# Antibody Fv variants against Escherichia coli YbdF

This site on YbdF, an uncharacterized protein from Escherichia coli O157:H7, mixes aromatic and proline-rich loops with acidic and basic side chains. An antibody must cover the nonpolar surface while compensating for any water it strips from the charges. All structures and binding effects described here come from computation rather than measurement.

Target sequence: MDKQSLHETAKRLALELPFVELCWPFGPEFDVFKIGGKIFMLSSELRGVPFINLKSDPQKSLLNQQIYPSIKPGYHMNKKHWISVYPGEEISEALLRDLINDSWNLVVDGLAKRDQKRVRPG

Starting Fv: VH: QVQLVQSGAEVKKPGASVKVSCKASGYTFTFYFDHWVRQAPGQGLEWIGYINHGFDRTYYNQKFKNRVTMTRDTSTSTAYMELSRLRSEDTAVYYCARWGLSSESDDEDFYIWGQGTTLTVSS VL: DIQMTQSPSSLSASVGDRVTITCKASQSISYENYNLLNWYQQKPGKAPKLLIYAASDLESGVPSRFSGSGSGTDFTLTISPVQAEDFATYYCQQIMQPPFTFGAGTKLELK

The two are predicted to dock like this:
């Protein structure tokens, strides 16, 4: 996944998920993706380098950081629960989809049960 | 409860500088912007600028660009705004406002304002 | 810079009235169909309080008698019915691009 395609690919993959709201509570510099009013993905840029922040299971987070050089502890997020994904050849679209879907599901699992049923096909 | 606590009132002479502080209490923050807004007596709100604490990004309203500096101390969750070459027209209440995520609820965003700091500039 | 024109500068109302405050941006403040406009209430000696974000979304704890509408350049805050605690000054603010300018304010006074 190169620098020019990370944000566009992540945005497309996130918006394919049910009931995702794209918003800009901090202005246009930060794309904020919500499900049930809660953030599951944030995309931005640091010194010209794009990245995305995703919620992740702590055990998977540690494993992914060891396997993938472009996956790091969440930049300015709770590092136990969040990862940052940077451009890198090892970051395939399939991996990115899995990480984004995992984040969406983790956040949905924290919603009230009736809201979980509304957002999950069923 | 999250609160932004600002430093106390200041009285300054023309030509001096002032440095106002804004500190979060109750929570630590992982991702946030500190905005500075002022309000002269009987007047509306005027945006001065912001600092993003994670990305070292600052924006200053051009009206203040050569006179304002915004800094931070991440170890104390404190933002600072310094205004130099003070004039009587700088007499105002100076607010900080924080927009961001707390470390305790890292999937919820929030907006909070400090109580304001009164600056009086007089000879 | 985006100029925010707010009108009227002041208005008088009785408890129970419907009031409308307008805010016009000098250029569009919609980004991908998201309206980058906030509304604030301010009482004397107090910090502003966020009422509405994204032009129409109520902040948590804000009564439903407040509503926002509009898109692009033209926005409206409506209070219906006005209550005694609503006499205050109201500001719009754009967050499309810095400087994040405010309207000049609308003072709502008891008739």
């Amino acid at each position: 996944m190169d620098k020019q395609s990370l944000h566009e690919t992540a945005k497309r993959l996130a918006l394919e998920l049910p009931f995702v709201e794209l918003c800009w509570p901090f202005g246009p510099e930060f794309d904020v993706f919500k499900i049930g009013g809660k953030i599951f993905m944030l995309s931005s840029e640091l010194r010209g380098v794009p990245f995305i922040n995703l919620k992740s299971d702590p055990q998977k987070s540690l494993l992914n950081q060891q396997i993938y050089p472009s996956i790091k502890p969440g930049y300015h997020m709770n590092k136990k629960h969040w990862i940052s994904v940077y451009p890198g050849e090892e970051i395939s679209e399939a991996l990115l989809r899995d990480l984004i879907n995992d984040s969406w599901n983790l956040v949905v699992d924290g919603l009230a049960k009736r809201d979980q049923k509304r957002v999950r096909p069923g | 409860q999250v609160q932004l606590v600002q430093s106390g009132a200041e009285v300054k002479k023309p030509g001096a500088s002032v440095k106002v502080s804004c500190k979060a209490s109750g929570y630590t923050f992982t991702f946030y912007f500190d905005h500075w807004v002022r309000q002269a007596p009987g007047q509306g709100l005027e945006w001065i600028g912001y600092i993003n604490h994670g990305f070292d990004r600052t924006y200053y309203n051009q009206k203040f660009k050569n006179r304002v500096t915004m800094t931070r101390d991440t170890s104390t969750s404190t933002a600072y705004m310094e205004l130099s070459r003070l004039r009587s027209e700088d007499t105002a209440v100076y607010y900080c406002a924080r927009w961001g995520l707390s470390s305790e609820s890292d999937d919820e965003d929030f907006y909070i304002w400090g109580q304001g700091t009164t600056l009086t500039v007089s000879s | 810079d985006i100029q925010m024109t707010q009108s009227p500068s002041s208005l008088s109302a009785s408890v129970g009235d419907r009031v409308t405050i307008t805010c016009k941006a000098s250029q569009s403040i919609s980004y991908e169909n998201y309206n980058l406009l906030n509304w604030y209430q301010q009482k004397p000696g107090k910090a502003p309080k966020l009422l509405i974000y994204a032009a129409s979304d109520l902040e948590s704890g804000v009564p439903s008698r407040f509503s926002g509408s509009g898109s692009g350049t033209d926005f409206t805050l409506t209070i219906s019915p006005v209550q005694a605690e609503d006499f205050a000054t109201y500001y719009c603010q754009q967050i499309m691009q810095p400087p994040f300018t405010f309207g000049a304010g609308t003072k709502l006074e008891l008739k």

Numbering is sequential along each chain. Each trial mutates the reference, meaning the best design so far, and is compared with it.

## Trial 1: heavy-chain D107F and D109W, light-chain Y34F

Heavy-chain Asp107 meets target Lys38, Lys55 and the Ile39 backbone, heavy-chain Asp109 pairs with target Lys34, and light-chain Tyr34 covers target Cys23 and Trp24. Predicted affinity following these mutations turns out essentially unchanged, and the reference stays.

Heavy-chain Phe107 turns toward target Met77, Asn78 and Trp82, heavy-chain Trp109 spreads around target Phe26, and light-chain Phe34 adds target Pro25. Nonpolar burial may offset the lost salt bridges.

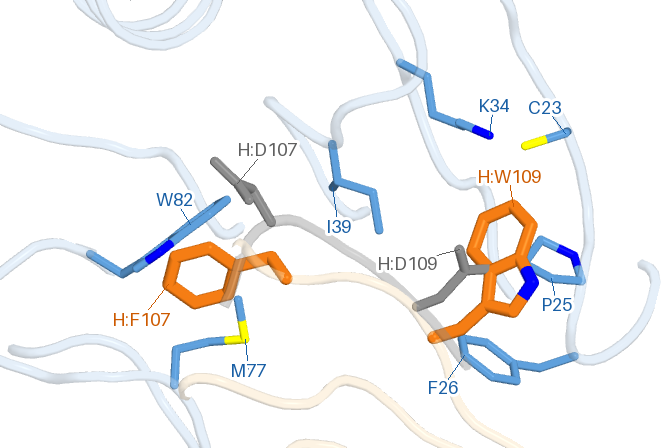
Heavy-chain D109W and D107F near target Phe26, Lys34 and Trp82, with old side chains gray, new ones orange and target residues blue. Dashes in these pictures mark polar contacts in a single prediction; the text counts only contacts that most of the models share.

## Trial 2: heavy-chain L101M

Heavy-chain Leu101, in CDR-H3, rests against target Ile39 and Met77. L101M moves predicted binding almost nowhere and is not retained. Methionine touches the same residues, suggesting that either aliphatic side chain serves.

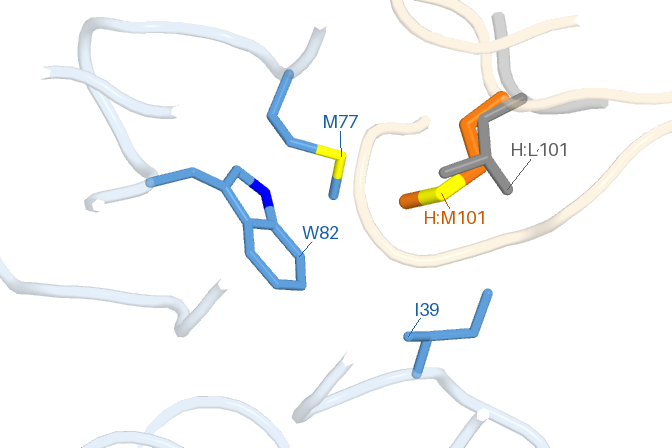
Heavy-chain L101M with target Ile39, Met77 and Trp82.

## Trial 3: heavy-chain D109N, light-chain Y34V and L36E

Heavy-chain Asp109 pairs with target Lys34, while light-chain Tyr34 and Leu36 cover target Cys23, Trp24 and Pro28. For this combination the consequence is large: predicted binding worsens sharply, and the reference stays.

The variant cannot be placed reliably on the target, so its contacts are unknown. Removing a charge pair, shrinking an aromatic residue and putting a carboxylate against nonpolar surface could each contribute.

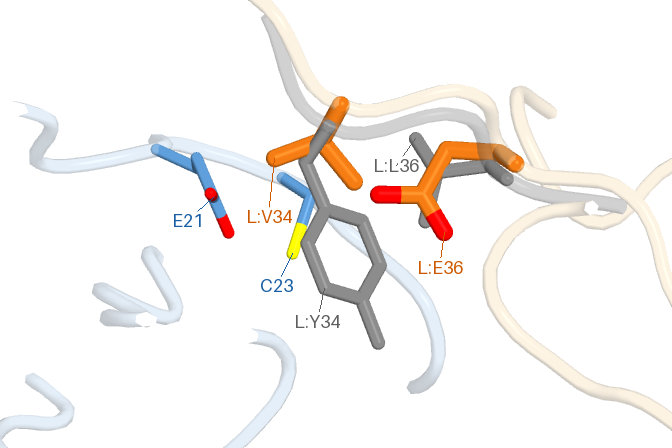
Light-chain Y34V and L36E near target Glu21 and Cys23, with the old binder overlaid on the new pose.

## Trial 4: light-chain I95L

Light-chain Ile95, in CDR-L3, grazes target Trp24, Pro25, Gly27 and Pro28. I95L does not appreciably change modelled binding and is set aside. Leucine skims only target Gly27 and Pro28, so the position is probably peripheral.

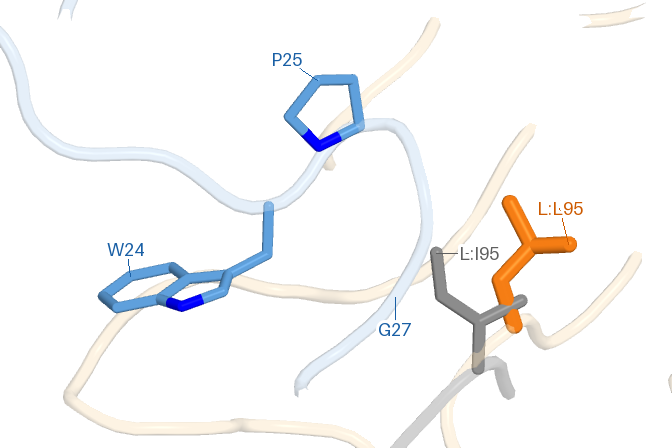
Light-chain I95L with target Trp24, Pro25 and Gly27.

## Trial 5: heavy-chain G54L

The backbone of heavy-chain Gly54, in CDR-H2, hydrogen-bonds to target Tyr75 and His76. Computed affinity following G54L turns out about the same, so glycine stays. Leucine keeps these bonds and leans on both residues and target Phe30. Heavy-chain Phe55 loses target Phe51, however, perhaps cancelling the gain.

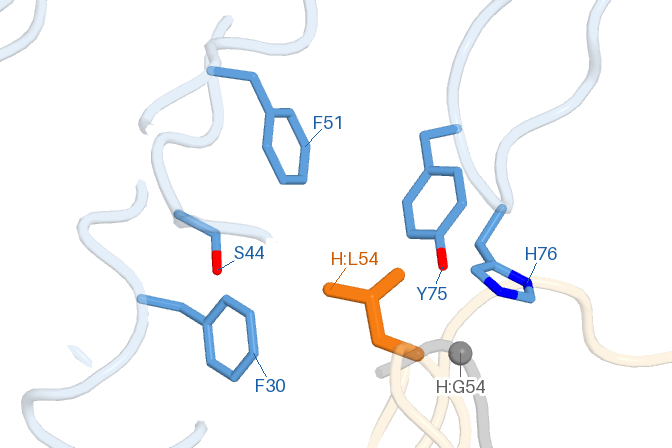
Heavy-chain G54L with target Phe30, Phe51, Tyr75 and His76.

## Trial 6: heavy-chain H53N, G100L and L101W

Heavy-chain His53 and Gly100 brush target His76 and Phe26, respectively, and heavy-chain Leu101 contacts target Ile39 and Met77. These mutations probably push predicted binding downward and are dropped.

Heavy-chain Asn53 makes a backbone hydrogen bond to target His76, heavy-chain Leu100 finds no lasting partner, and heavy-chain Trp101 leaves target Met77 for Pro25, Phe26 and Lys34. Heavy-chain Gly54 loses its hydrogen bonds. Added bulk may displace the loops, although no single mutation can be blamed.

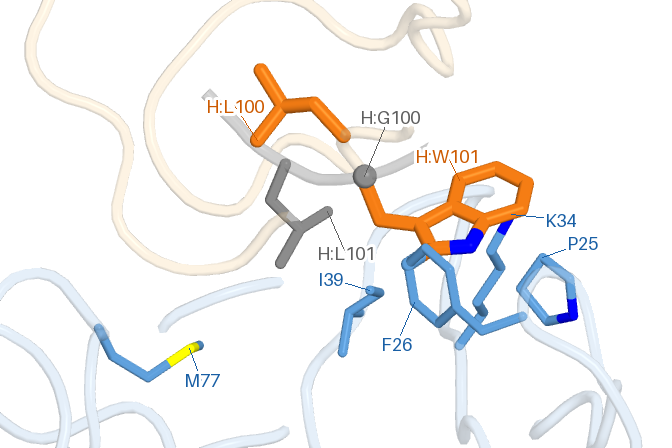
Heavy-chain L101W and G100L with target Phe26, Lys34, Ile39 and Met77.

## Trial 7: heavy-chain D107G and E108I, light-chain Y31K

Heavy-chain Asp107 bonds to target Lys55 and the Ile39 backbone, heavy-chain Glu108 pairs with target Lys38, and light-chain Tyr31 lies against target Trp24 and Pro28. With this set, predicted binding improves, and the variant becomes the reference.

Heavy-chain Gly107 only grazes target Ile39, and heavy-chain Ile108 lies along target Lys38. Light-chain Lys31 keeps the tyrosine's partners and hydrogen-bonds to the target Pro28 backbone. That bond, or a more flexible and less acidic CDR-H3, may explain the gain, but the contributions are not separated.

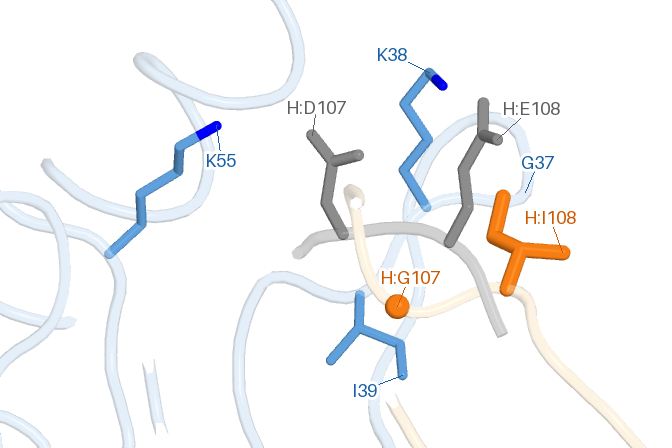
Heavy-chain D107G and E108I with target Lys38, Ile39 and Lys55.

## Trial 8: light-chain K31L

Light-chain Lys31, in CDR-L1, contacts target Trp24 and Pro28 and bonds to the latter's backbone. K31L does not noticeably alter predicted binding, so lysine stays. Leucine preserves the packing without the hydrogen bond, which suggests that the bond is dispensable.

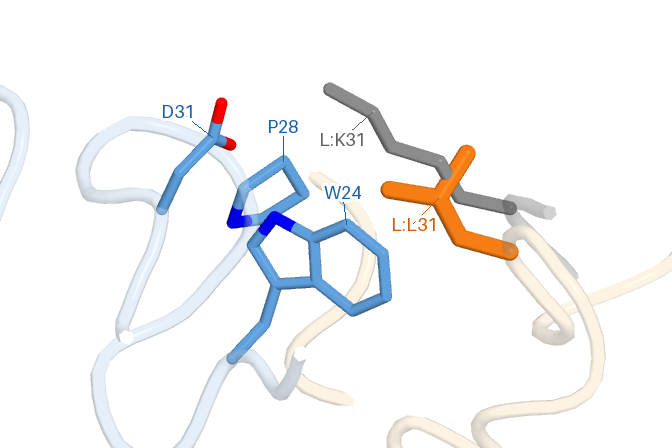
Light-chain K31L with target Trp24, Pro28 and Asp31.

## Trial 9: heavy-chain F31Q and R57I

Heavy-chain Phe31, in CDR-H1, sits against target Phe26 and Phe30, and heavy-chain Arg57 pairs with target Glu29. Modelled affinity after both mutations turns out similar, and neither is kept.

Heavy-chain Gln31 makes a backbone hydrogen bond to target His76, while heavy-chain Ile57 brushes target Leu46 and Arg47. The Fv shifts and heavy-chain Tyr32 reaches target Phe30, possibly compensating for the lost ring.

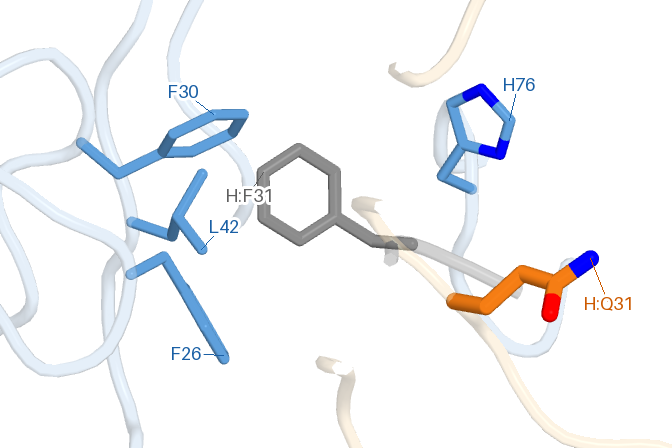
Heavy-chain F31Q with target Phe26, Phe30 and His76.

## Trial 10: heavy-chain I108D, light-chain Y34F and D57K

Heavy-chain Ile108 touches target Lys38, light-chain Tyr34 covers target Cys23 and Trp24, and light-chain Asp57 lies near the similarly charged target Glu21. The mutations push computed binding neither up nor down, and the reference stands.

Heavy-chain Asp108 and light-chain Lys57 form salt bridges to target Lys38 and Glu21, respectively, and light-chain Phe34 keeps the ring contacts. The new pairs may only repay their desolvation cost.

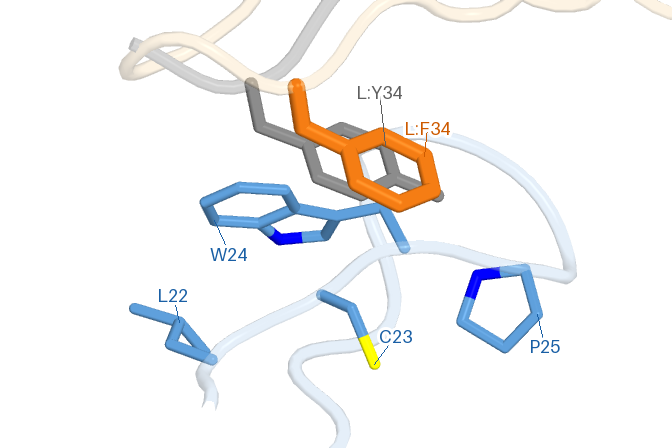
Light-chain Y34F with target Cys23, Trp24 and Pro25.

## Trial 11: heavy-chain F31L, light-chain E32Q

Heavy-chain Phe31 contacts target Phe26 and Phe30, while light-chain Glu32 pairs with target Lys11 and touches Trp24. For these mutations, predicted binding holds, and neither is adopted.

Heavy-chain Leu31 retains target Phe26, and light-chain Gln32 keeps target Trp24 while hydrogen-bonding to Lys11. A neutral bond apparently can replace this salt bridge.

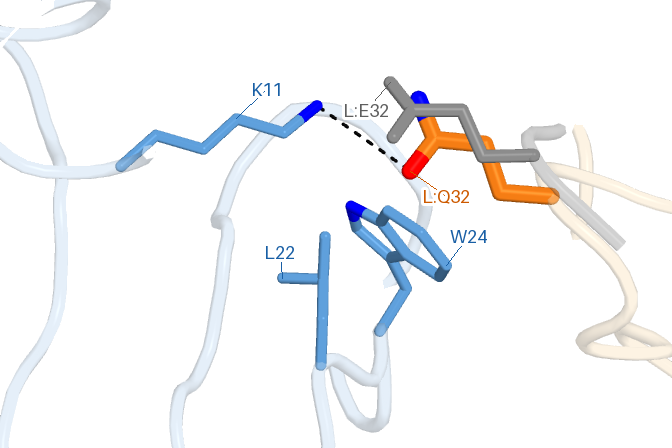
Light-chain E32Q with target Lys11, Leu22 and Trp24.

## Trial 12: heavy-chain F31L and D56E, light-chain L36F

Heavy-chain Phe31 meets target Phe26 and Phe30, heavy-chain Asp56 pairs with target Arg47, and light-chain Leu36 touches target Gly27. The combination does little to modelled binding and is not carried forward.

In a shifted pose, light-chain Phe36 spans target Trp24, Gly27 and Pro28. Heavy-chain Leu31 keeps only target Phe30, and heavy-chain Glu56 loses the salt bridge, so gains and losses plausibly balance.

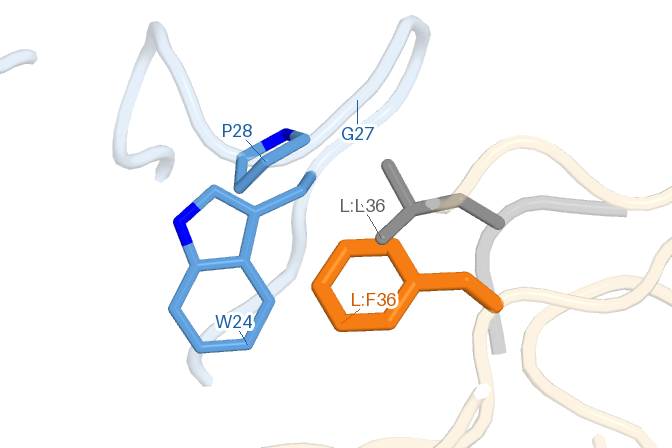
Light-chain L36F with target Trp24, Gly27 and Pro28.

## Trial 13: heavy-chain F110G

Heavy-chain Phe110, in CDR-H3, has no persistent contact with the target. Predicted affinity following F110G turns out much the same, and phenylalanine stays. Glycine likewise has no partner, which probably explains the tolerance.

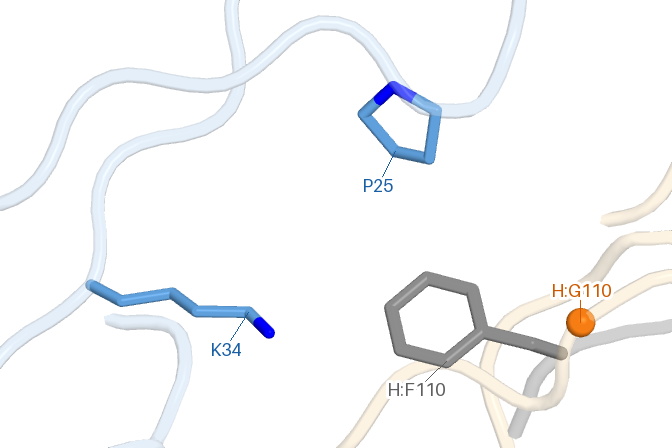
Heavy-chain F110G with target Pro25 and Lys34.

## Trial 14: heavy-chain F55Q and I108E, light-chain E32M

Heavy-chain Phe55 nestles among target Phe30, Ser44, Phe51 and Tyr75. Heavy-chain Ile108 touches target Lys38, and light-chain Glu32 engages target Lys11 and Trp24. Together the mutations move predicted binding almost nowhere, leaving the reference in place.

Heavy-chain Gln55 contacts target Leu46 and Tyr75, heavy-chain Glu108 pairs with target Lys38, and light-chain Met32 covers target Leu22 and Trp24. These contacts may offset the lost aromatic packing.

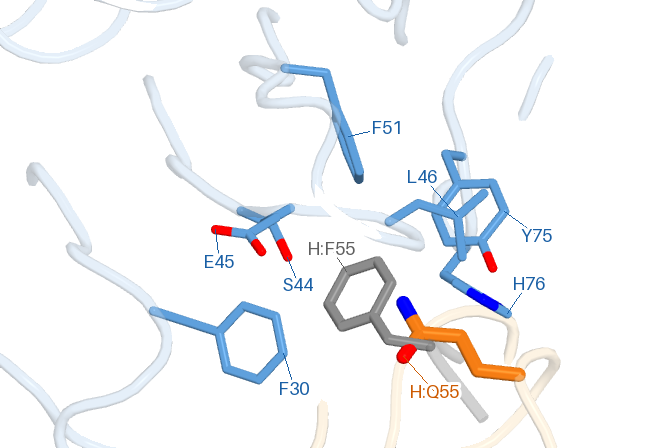
Heavy-chain F55Q with target Phe30, Leu46, Phe51 and Tyr75.

## Trial 15: heavy-chain L101F

In the reference, heavy-chain Leu101 touches target Phe26, Ile39 and Met77. With L101F alone, predicted binding improves, and the variant becomes the reference.

Phenylalanine keeps those partners and reaches target Leu42, while heavy-chain His53 gains a hydrogen bond to target His76. The ring probably fills this hydrophobic patch better than leucine or methionine. Tryptophan may be too large, though it appears only alongside other mutations.

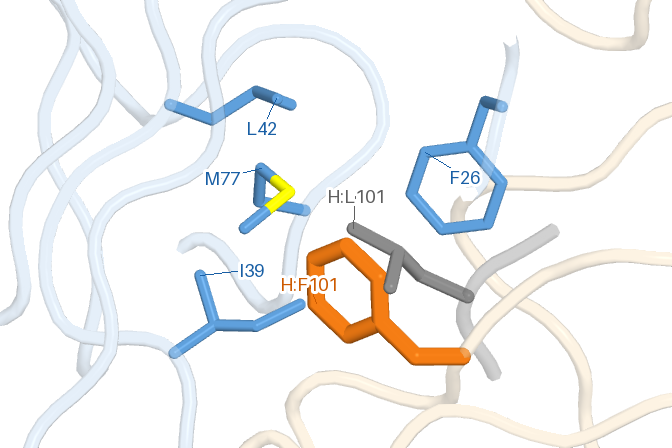
Heavy-chain L101F with target Phe26, Ile39, Leu42 and Met77.

## Trial 16: heavy-chain G107E, light-chain K31L

Heavy-chain Gly107 now shares a main-chain hydrogen bond with target Ile39, and light-chain Lys31 still engages target Trp24 and Pro28. These mutations hardly change computed binding and are set aside.

Heavy-chain Glu107 trades the main-chain bond for a salt bridge to target Lys38, perhaps an even exchange. Light-chain Leu31 again keeps the packing and loses the hydrogen bond.

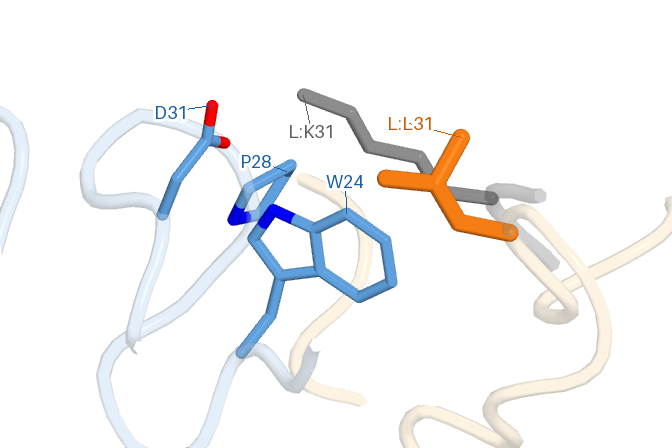
Light-chain K31L with target Trp24, Pro28 and Asp31.

## Trial 17: heavy-chain S103E, light-chain K31R

Heavy-chain Ser103 touches target Met77 and hydrogen-bonds with target Asn78 and Trp82, while light-chain Lys31 engages target Trp24 and Pro28. Predicted affinity following these mutations turns out higher, and both enter the reference.

Heavy-chain Glu103 rests against target Asn78. Light-chain Arg31 keeps target Trp24 and forms a salt bridge to target Asp31. Arginine's ability to lie against a ring while pairing with a carboxylate is a plausible cause, but neither mutation is tested alone.

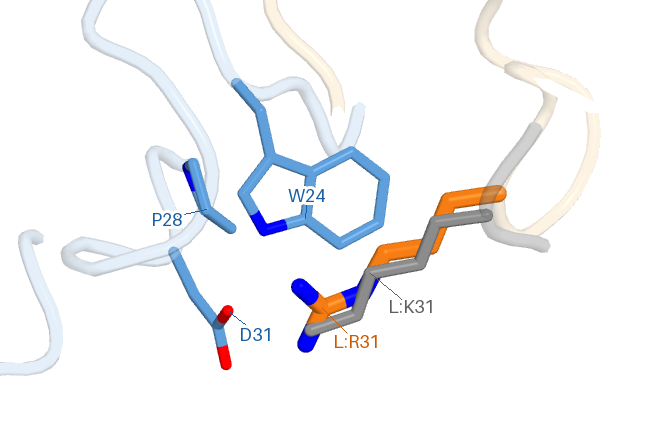
Light-chain K31R with target Trp24, Pro28 and Asp31.

## Trial 18: heavy-chain G107D

Heavy-chain Gly107 bonds through its backbone to that of target Ile39. G107D probably pushes modelled binding downward, so glycine stays.

Aspartate loses that bond and pairs with target Lys34, while heavy-chain Asp106 loses its salt bridge to target Lys38. Aspartate makes the backbone bond in the starting design, and glutamate is tolerated in trial 16, so any penalty likely depends on the surrounding loop, which now includes heavy-chain Glu103.

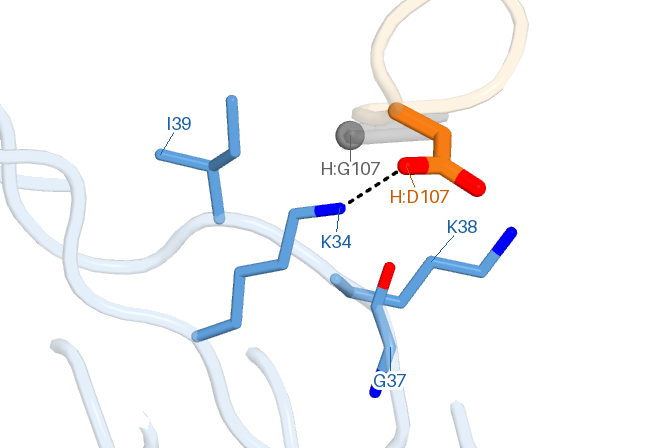
Heavy-chain G107D with target Lys34, Lys38 and Ile39.

## The resulting design and the target's preferences

The best design is that of trial 17, which is predicted to bind far better than the start. It carries heavy-chain L101F, S103E, D107G and E108I, with light-chain Y31R.

Final Fv: VH: QVQLVQSGAEVKKPGASVKVSCKASGYTFTFYFDHWVRQAPGQGLEWIGYINHGFDRTYYNQKFKNRVTMTRDTSTSTAYMELSRLRSEDTAVYYCARWGFSEESDGIDFYIWGQGTTLTVSS VL: DIQMTQSPSSLSASVGDRVTITCKASQSISRENYNLLNWYQQKPGKAPKLLIYAASDLESGVPSRFSGSGSGTDFTLTISPVQAEDFATYYCQQIMQPPFTFGAGTKLELK

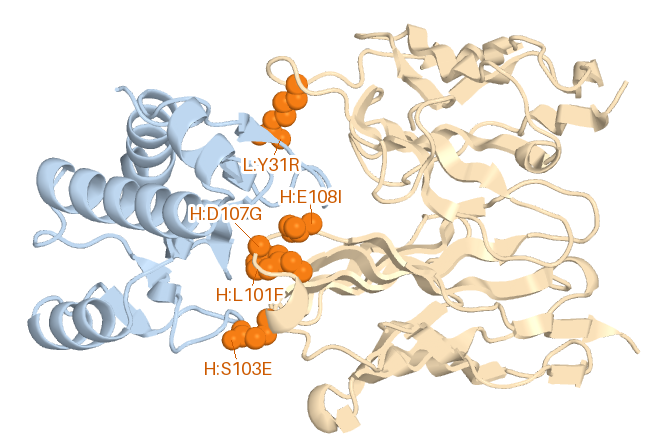
The whole final complex, with the target pale blue, the binder pale orange and side chains that differ from the start as orange spheres.

The predictions favor a nonpolar, largely aromatic center. The clearest preference is for phenylalanine at heavy-chain 101, against target Phe26, Ile39 and Met77. Heavy-chain Phe31, Phe33, Phe55 and Trp99 extend the cover around target Phe26 and Phe30, although heavy-chain 31 and 55 accept nonaromatic residues in combinations. Light-chain 34 suits an aromatic ring, and light-chain 36 leucine or phenylalanine, beside target Trp24.

Around this center, the favored design pairs light-chain Arg31 and Glu32 with target Asp31 and Lys11, and heavy-chain Arg57, Asp106 and Asp109 with target Glu29, Lys38 and Lys34. Heavy-chain Gly54 and Gly107 supply backbone hydrogen bonds. Additional salt bridges do not reliably raise predicted affinity.

The predictions weigh most heavily against combining heavy-chain D109N with light-chain Y34V and L36E. With less certainty, they also disfavor enlarging heavy-chain 100 and 101 together alongside H53N, and placing aspartate at heavy-chain 107 in the final loop.